Student: The target is profilin from Heteroconchia: MSWEAYVKGQLMTPGDMASAGIYGLDGGEWSREGPIKPLPTEITRLIAIIQGKETDFNSIRLGGMSFLYITHDPQEGCITLNRINAPSDEEKYVCCGYLSKGCFIFGAVVGNWRMGNCSKVSCRLRDYLKQVGY

The starting design is a minibinder: SKKMQKKIEKSLKKIKKKAKKKGYSKYKIIYILIKAARKYEKIYKKEYPDEKDEANDFFNSLYFNAVNDTLDD

In silico complex, binder last:
């Protein structure tokens, strides 16, 4: 299965996501769908926060959009962000990231009522990829 | 527990009201609310470990409202 098939078939559709992506640990994009287009250094910063290597959580930017750090869990390997200064309700993204052995999974939804499913779907894919060596 | 969720919501409303009266910026109010919600989430999940999905839904709603309701004020 291609990385594009994972993003489209295992994140975007089952998660009802507005944006999703899978990235290498160097922050390089393996595949992405939707308007949130993080730079590699922005991804490595999120990974570093999860790993406890970065303690400055201020001024998180992803692809020209501004986010607030909400929480992270180094044991679960996850981080949660909420967009600020969105131009409309349709762009008030709520985001999660899940760290695997060799990659980082990102998912984003519009609206807090979708967050539970967004996190669940992202965590399941991370666990599967980890199981198969990624 | 619904009872504990109600207590947490009431506490965050009081915290927000106090912070607004002090004249704090919207971003400072959001940080105060999120910091308090993180502390409550840790305590809640330790006390009610069988409510994993309900706790996640509850706290995700608190975080979303802390950010977006405060910015809309």

How does it sit?

Tutor: The structures and binding effects here are all computed, not measured in a laboratory. The binder uses helices 2 and 3. Its I34, R38, Y63 and V67 lie against the target strand carrying L68 and I70, while its F64 packs against target V94, G111 and N112. Binder D53 and N60 meet a target helix at K120 and M115, and binder N68 and D72 meet K92 in a target loop. We call the best design so far the parent.

Student: Do Y31M in helix 2 and V67L in helix 3 compromise recognition of the target?

Tutor: No, predicted recognition is essentially unaffected. Y31 has no steady contact, and methionine only grazes target L68. Leucine at 67 trades target L68 for I84. Binder I34, L71 and D72 lose their contacts, so the contacts alone don't explain the tie. The parent stays.

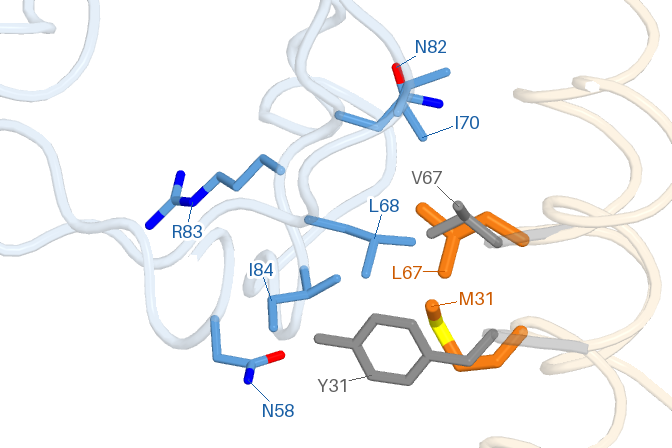
V67L and Y31M near target L68 and I84, with old side chains gray, new ones orange and target residues blue. Dashes in these pictures mark polar contacts in a single prediction; the text goes by what most predictions agree on, which may be fewer bonds.

Student: True or false: S61A with N68H, both in helix 3, weakens binding.

Tutor: False, predicted binding strengthens. Alanine gives up serine's hydrogen bond to target N112. Histidine still packs against target K92 and adds a hydrogen bond to the backbone of target R83. That bond is a plausible cause, though the mutations come together. This becomes the parent.

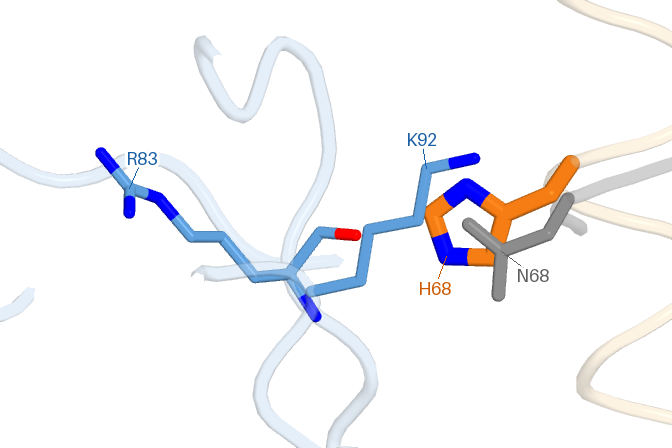
N68H with target R83 and K92.

Student: If a variant with R38T in helix 2 plus F64L and V67Q were made, would it lose grip?

Tutor: Yes, its predicted grip would loosen greatly, with no reliable binding pose. In the parent, R38 hydrogen-bonds to the backbone of target I70, F64 packs among target K92, V94, G111 and N112, and V67 touches target L68. Shortening the arginine, removing the ring or making 67 polar could each contribute.

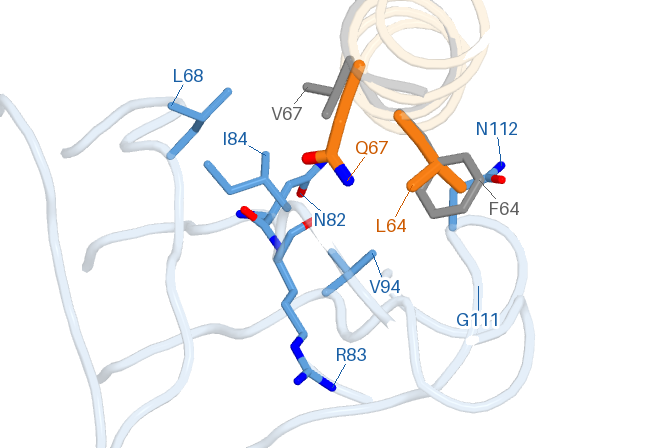
V67Q and F64L laid onto the parent's pose, with target L68, V94, G111 and N112.

Student: Does H68E alone compromise recognition?

Tutor: Yes, predicted recognition suffers. Glutamate forms a salt bridge with target K92 but loses the bond to the R83 backbone, and binder F64 and L71 lose some packing. Histidine can donate a hydrogen bond, which a charged glutamate cannot, and that seems worth more here than pairing charges.

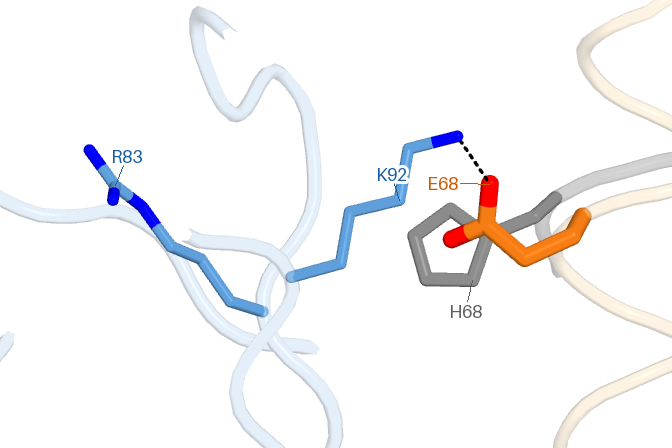
H68E with target R83 and K92.

Student: True or false: R38L, D53N and H68Y together make a weaker binder.

Tutor: True, it is predicted to be far weaker, and the model cannot place it confidently. Leucine cannot make arginine's bond to target I70, asparagine in helix 3 lacks the charge to pair with target K120, and tyrosine may be too large beside target R83. Their effects can't be separated.

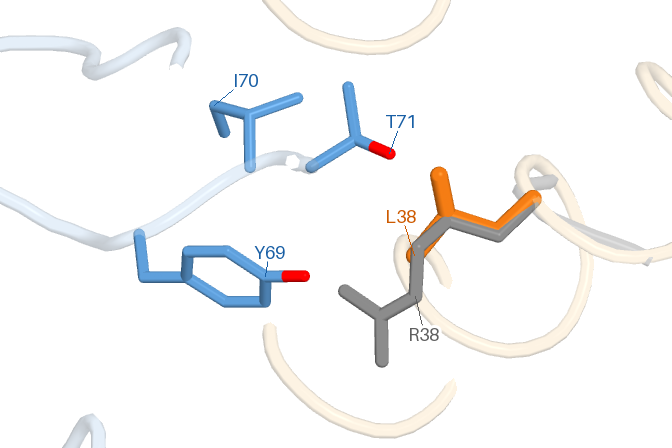
R38L laid onto the parent's pose, with target Y69, I70 and T71.

Student: Would a variant with I34M in helix 2 and Y63W and F64M in helix 3 lose grip?

Tutor: Yes, its modelled grip would loosen sharply, again without a dependable pose. The parent's I34 and Y63 both pack against target I70, with F64 alongside on target V94. The replacements are all hydrophobic, so shape probably matters as well as greasiness.

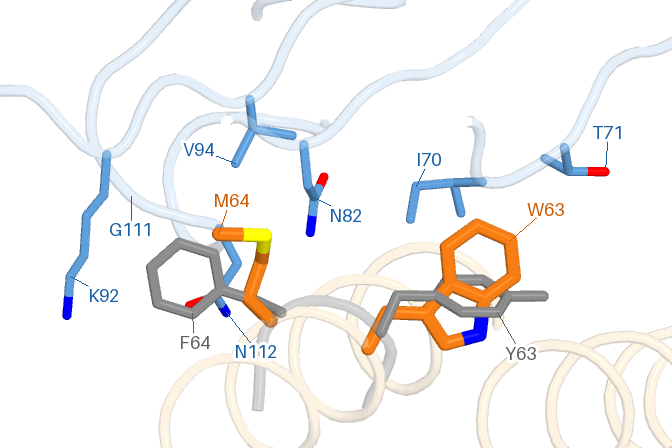
F64M and Y63W laid onto the parent's pose, with target I70, V94, G111 and N112.

Student: Does D53W compromise recognition?

Tutor: No, predicted recognition improves. Aspartate makes a salt bridge with target K120, whereas tryptophan packs across S119, K120 and C123 on that helix. Its broad ring probably covers nonpolar surface, including the lysine's carbon chain. Binder K52 also gains a salt bridge with target E76, D57 a bond to the target G116 backbone, and A61 packing on target N112, though L71 leaves target I84. This is the new parent.

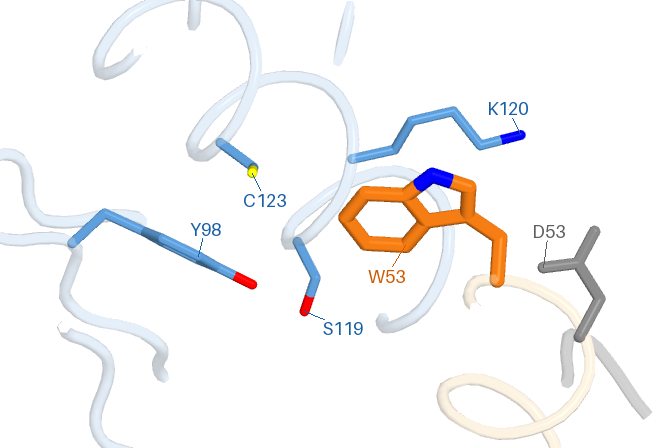
D53W with target Y98, S119, K120 and C123.

Student: True or false: W53E with A61S weakens binding.

Tutor: True, predicted binding weakens. Glutamate restores the salt bridge to target K120, and serine the hydrogen bond to target N112. Binder Y27 and L71 regain contacts too. But the ring's packing disappears, along with the links from binder K52 and D57, which again suggests that coverage beats charge at 53.

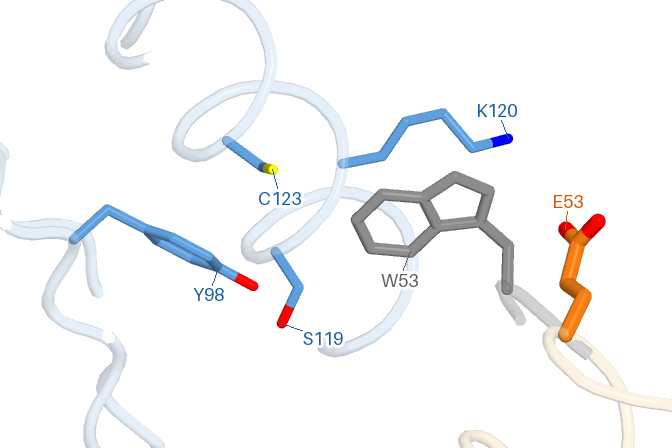
W53E with target Y98, S119, K120 and C123.

Student: If the F64Y, V67F variant were made, would it lose grip?

Tutor: Yes, its predicted grip would be much looser. Tyrosine keeps target V94, G111 and N112 but loses K92, while phenylalanine at 67 adds target I84 to L68. Elsewhere, binder D57 and H68 lose their bonds to the target backbone, and A61 its packing. The extra bulk may shift helix 3.

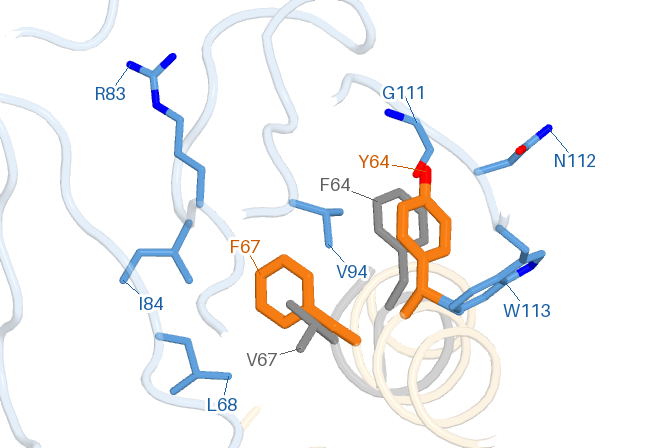
F64Y and V67F with target L68, I84, V94, G111 and N112.

Student: Do I30L in helix 2 and Y63D compromise recognition?

Tutor: Yes, severely in the prediction, which finds no convincing pose. I30 only brushes target L68, while Y63 packs against target I70. Putting a small, charged group against that hydrophobic residue is the likelier problem, though it isn't tested alone.

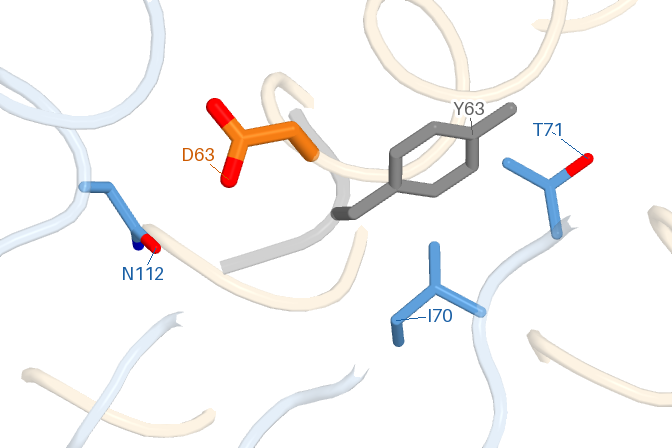
Y63D with target I70, T71 and N112.

Student: True or false: W53A with Y63V gives a weaker binder.

Tutor: True, it is predicted to be far weaker. Alanine makes no steady contact where tryptophan covers the target helix. Valine still touches target I70, but binder R38 and H68 lose their bonds to the target backbone. Removing both rings may leave the binder poorly seated.

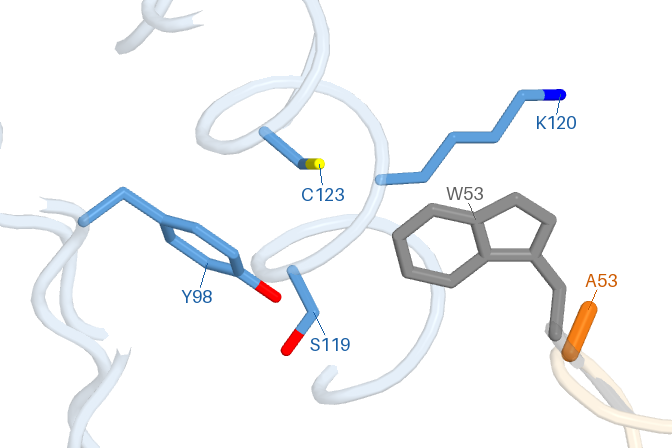
W53A with target Y98, S119, K120 and C123.

Student: Would a variant with K52F, W53V and F64L, all in helix 3, lose grip?

Tutor: Yes, its computed grip would loosen drastically, with no trustworthy pose. Phenylalanine cannot replace lysine's salt bridge to target E76, and valine and leucine are smaller than the rings that pack on target K120 and V94. Any of these could be responsible.

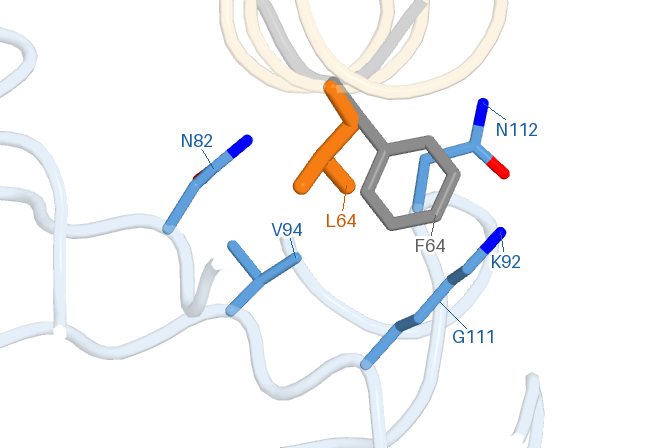
F64L laid onto the parent's pose, with target K92, V94, G111 and N112.

Student: Do N56Q, D57E and A61S in helix 3 compromise recognition?

Tutor: No, predicted recognition improves. N56 has no steady contact, but glutamine reaches target S119. Glutamate at 57 keeps aspartate's bond to the target G116 backbone, adds one to M115 and packs on G116. Serine at 61 hardly meets target N112, where alanine packs. The added reach at 56 and 57 probably helps, though neither is isolated. All three carry forward into the new parent.

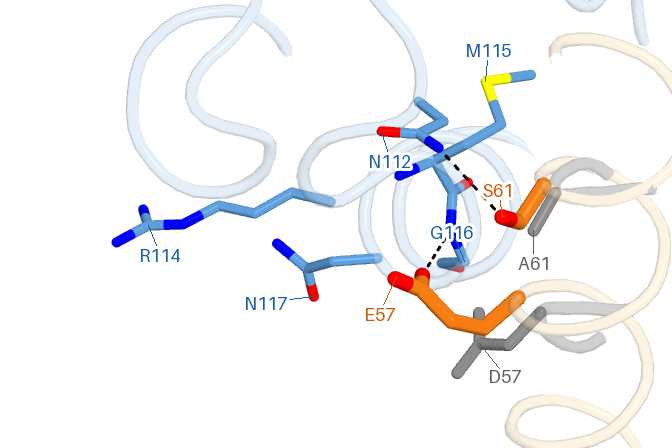
D57E and A61S with target N112, M115 and G116.

Student: True or false: R38Y, E57D and Y63M together weaken binding.

Tutor: True, predicted binding is much weaker. Tyrosine at 38 keeps target T71 but loses the bond to I70. Aspartate merely skims target R114 and G116, without glutamate's hydrogen bonds. Methionine packs on target I70 and now T71, while binder D72 loses target K92. The lost polar contacts may account for the drop.

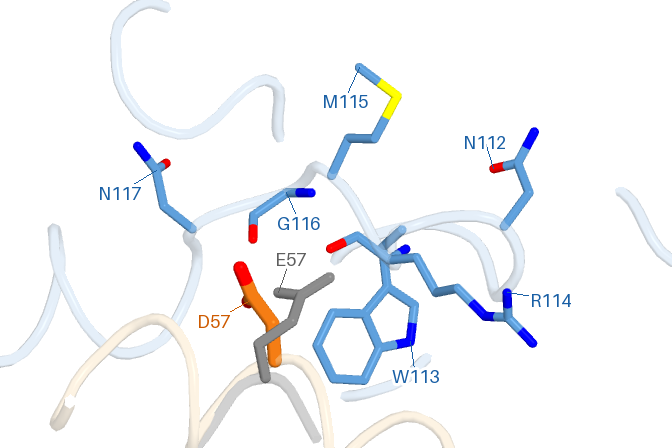
E57D with target R114, M115 and G116.

Student: If the R38K, E57Y variant were made, would it lose grip?

Tutor: Yes, its predicted grip would loosen. Lysine preserves arginine's contacts with target I70 and T71. Tyrosine packs on target W113 and G116 but loses the backbone bonds, so suspicion falls on 57. Backbone NH groups at the start of a helix generally suit a carboxylate.

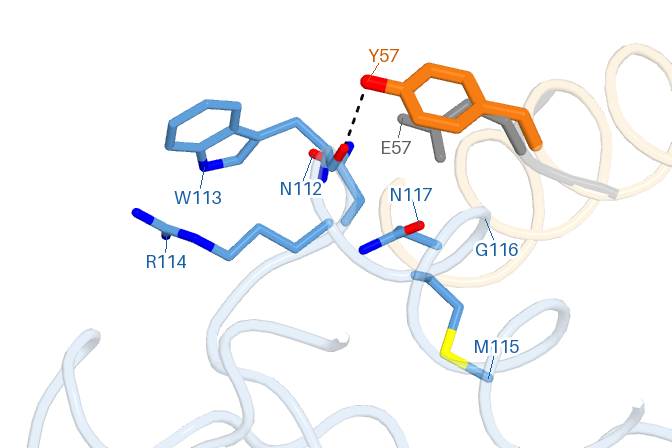
E57Y with target W113, M115 and G116.

Student: Do K52S, E57D and H68N compromise recognition?

Tutor: Yes, predicted recognition falls steeply. Serine loses target E76, aspartate bonds to target G116 but not M115, and asparagine keeps target K92 but not R83. Binder Q56 also leaves target S119. These smaller side chains seem to lack the reach.

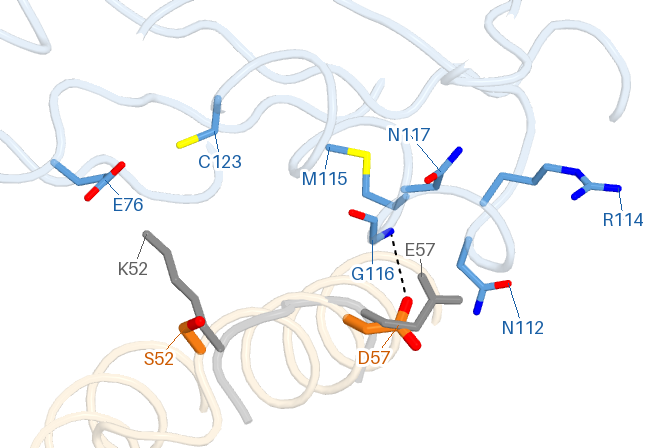
E57D and K52S with target E76, M115 and G116.

Student: True or false: Q56S, N60H and H68D in helix 3 make a weaker binder.

Tutor: True, it is predicted to be weaker. Serine barely reaches target S119. Histidine at 60 keeps target M115, adds T80 and hydrogen-bonds to S119. Aspartate at 68 gains a salt bridge with target K92, but the R83 bond goes, as does binder D72's bridge to K92. This echoes H68E, though the other mutations may contribute.

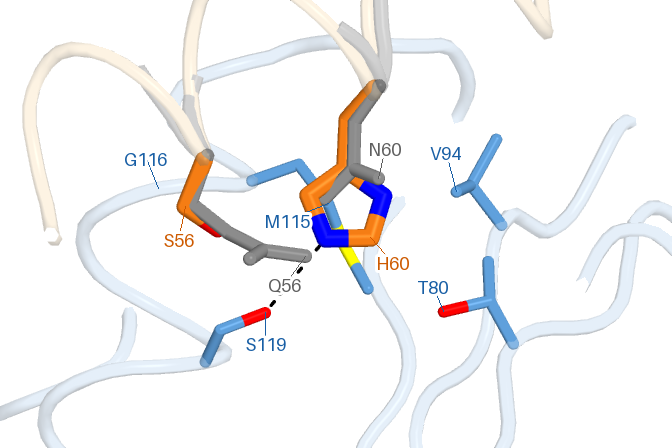
N60H and Q56S with target T80, M115, G116 and S119.

Student: Which design is best overall?

Tutor: The parent carrying D53W, N56Q, D57E and N68H, with 61 back to serine. It is predicted to bind far better than the start, with a confidently modelled interface. Its sequence is: SKKMQKKIEKSLKKIKKKAKKKGYSKYKIIYILIKAARKYEKIYKKEYPDEKWEAQEFFNSLYFNAVHDTLDD

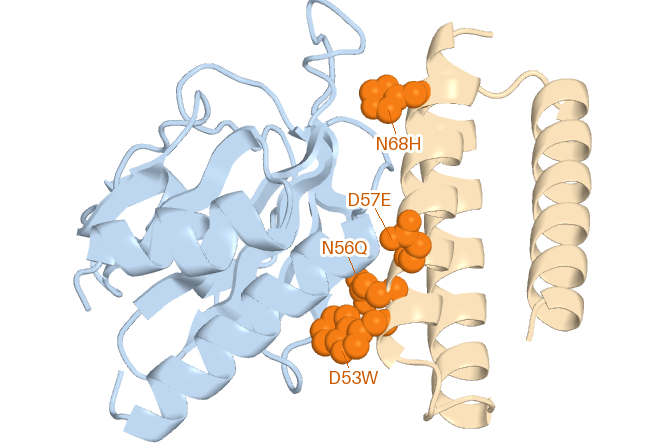
The final complex, with the target pale blue, the binder pale orange and side chains that differ from the start as orange spheres.

Student: So what does this target want from a binder?

Tutor: Along the target helix, the predictions favor a broad ring at binder 53, covering S119, K120 and C123. They also favor glutamate at 57, bonding to the M115 and G116 backbone, probably helped by glutamine at 56 on target S119 and lysine at 52 on target E76. At 68 they favor histidine, which reaches the target R83 backbone, with binder D72 pairing with target K92.

In the middle, they favor keeping binder F64 against target V94, G111 and N112, V67 against target L68, and I34 and Y63 against target I70, with a long hydrogen-bond donor at 38. That evidence comes from combined mutations, so it is less certain for any single position.

They disfavor swapping the rings at 53 or 68 for acids to gain a salt bridge, shortening side chains that reach the target backbone, and shrinking or crowding the packing around binder 63 and 64.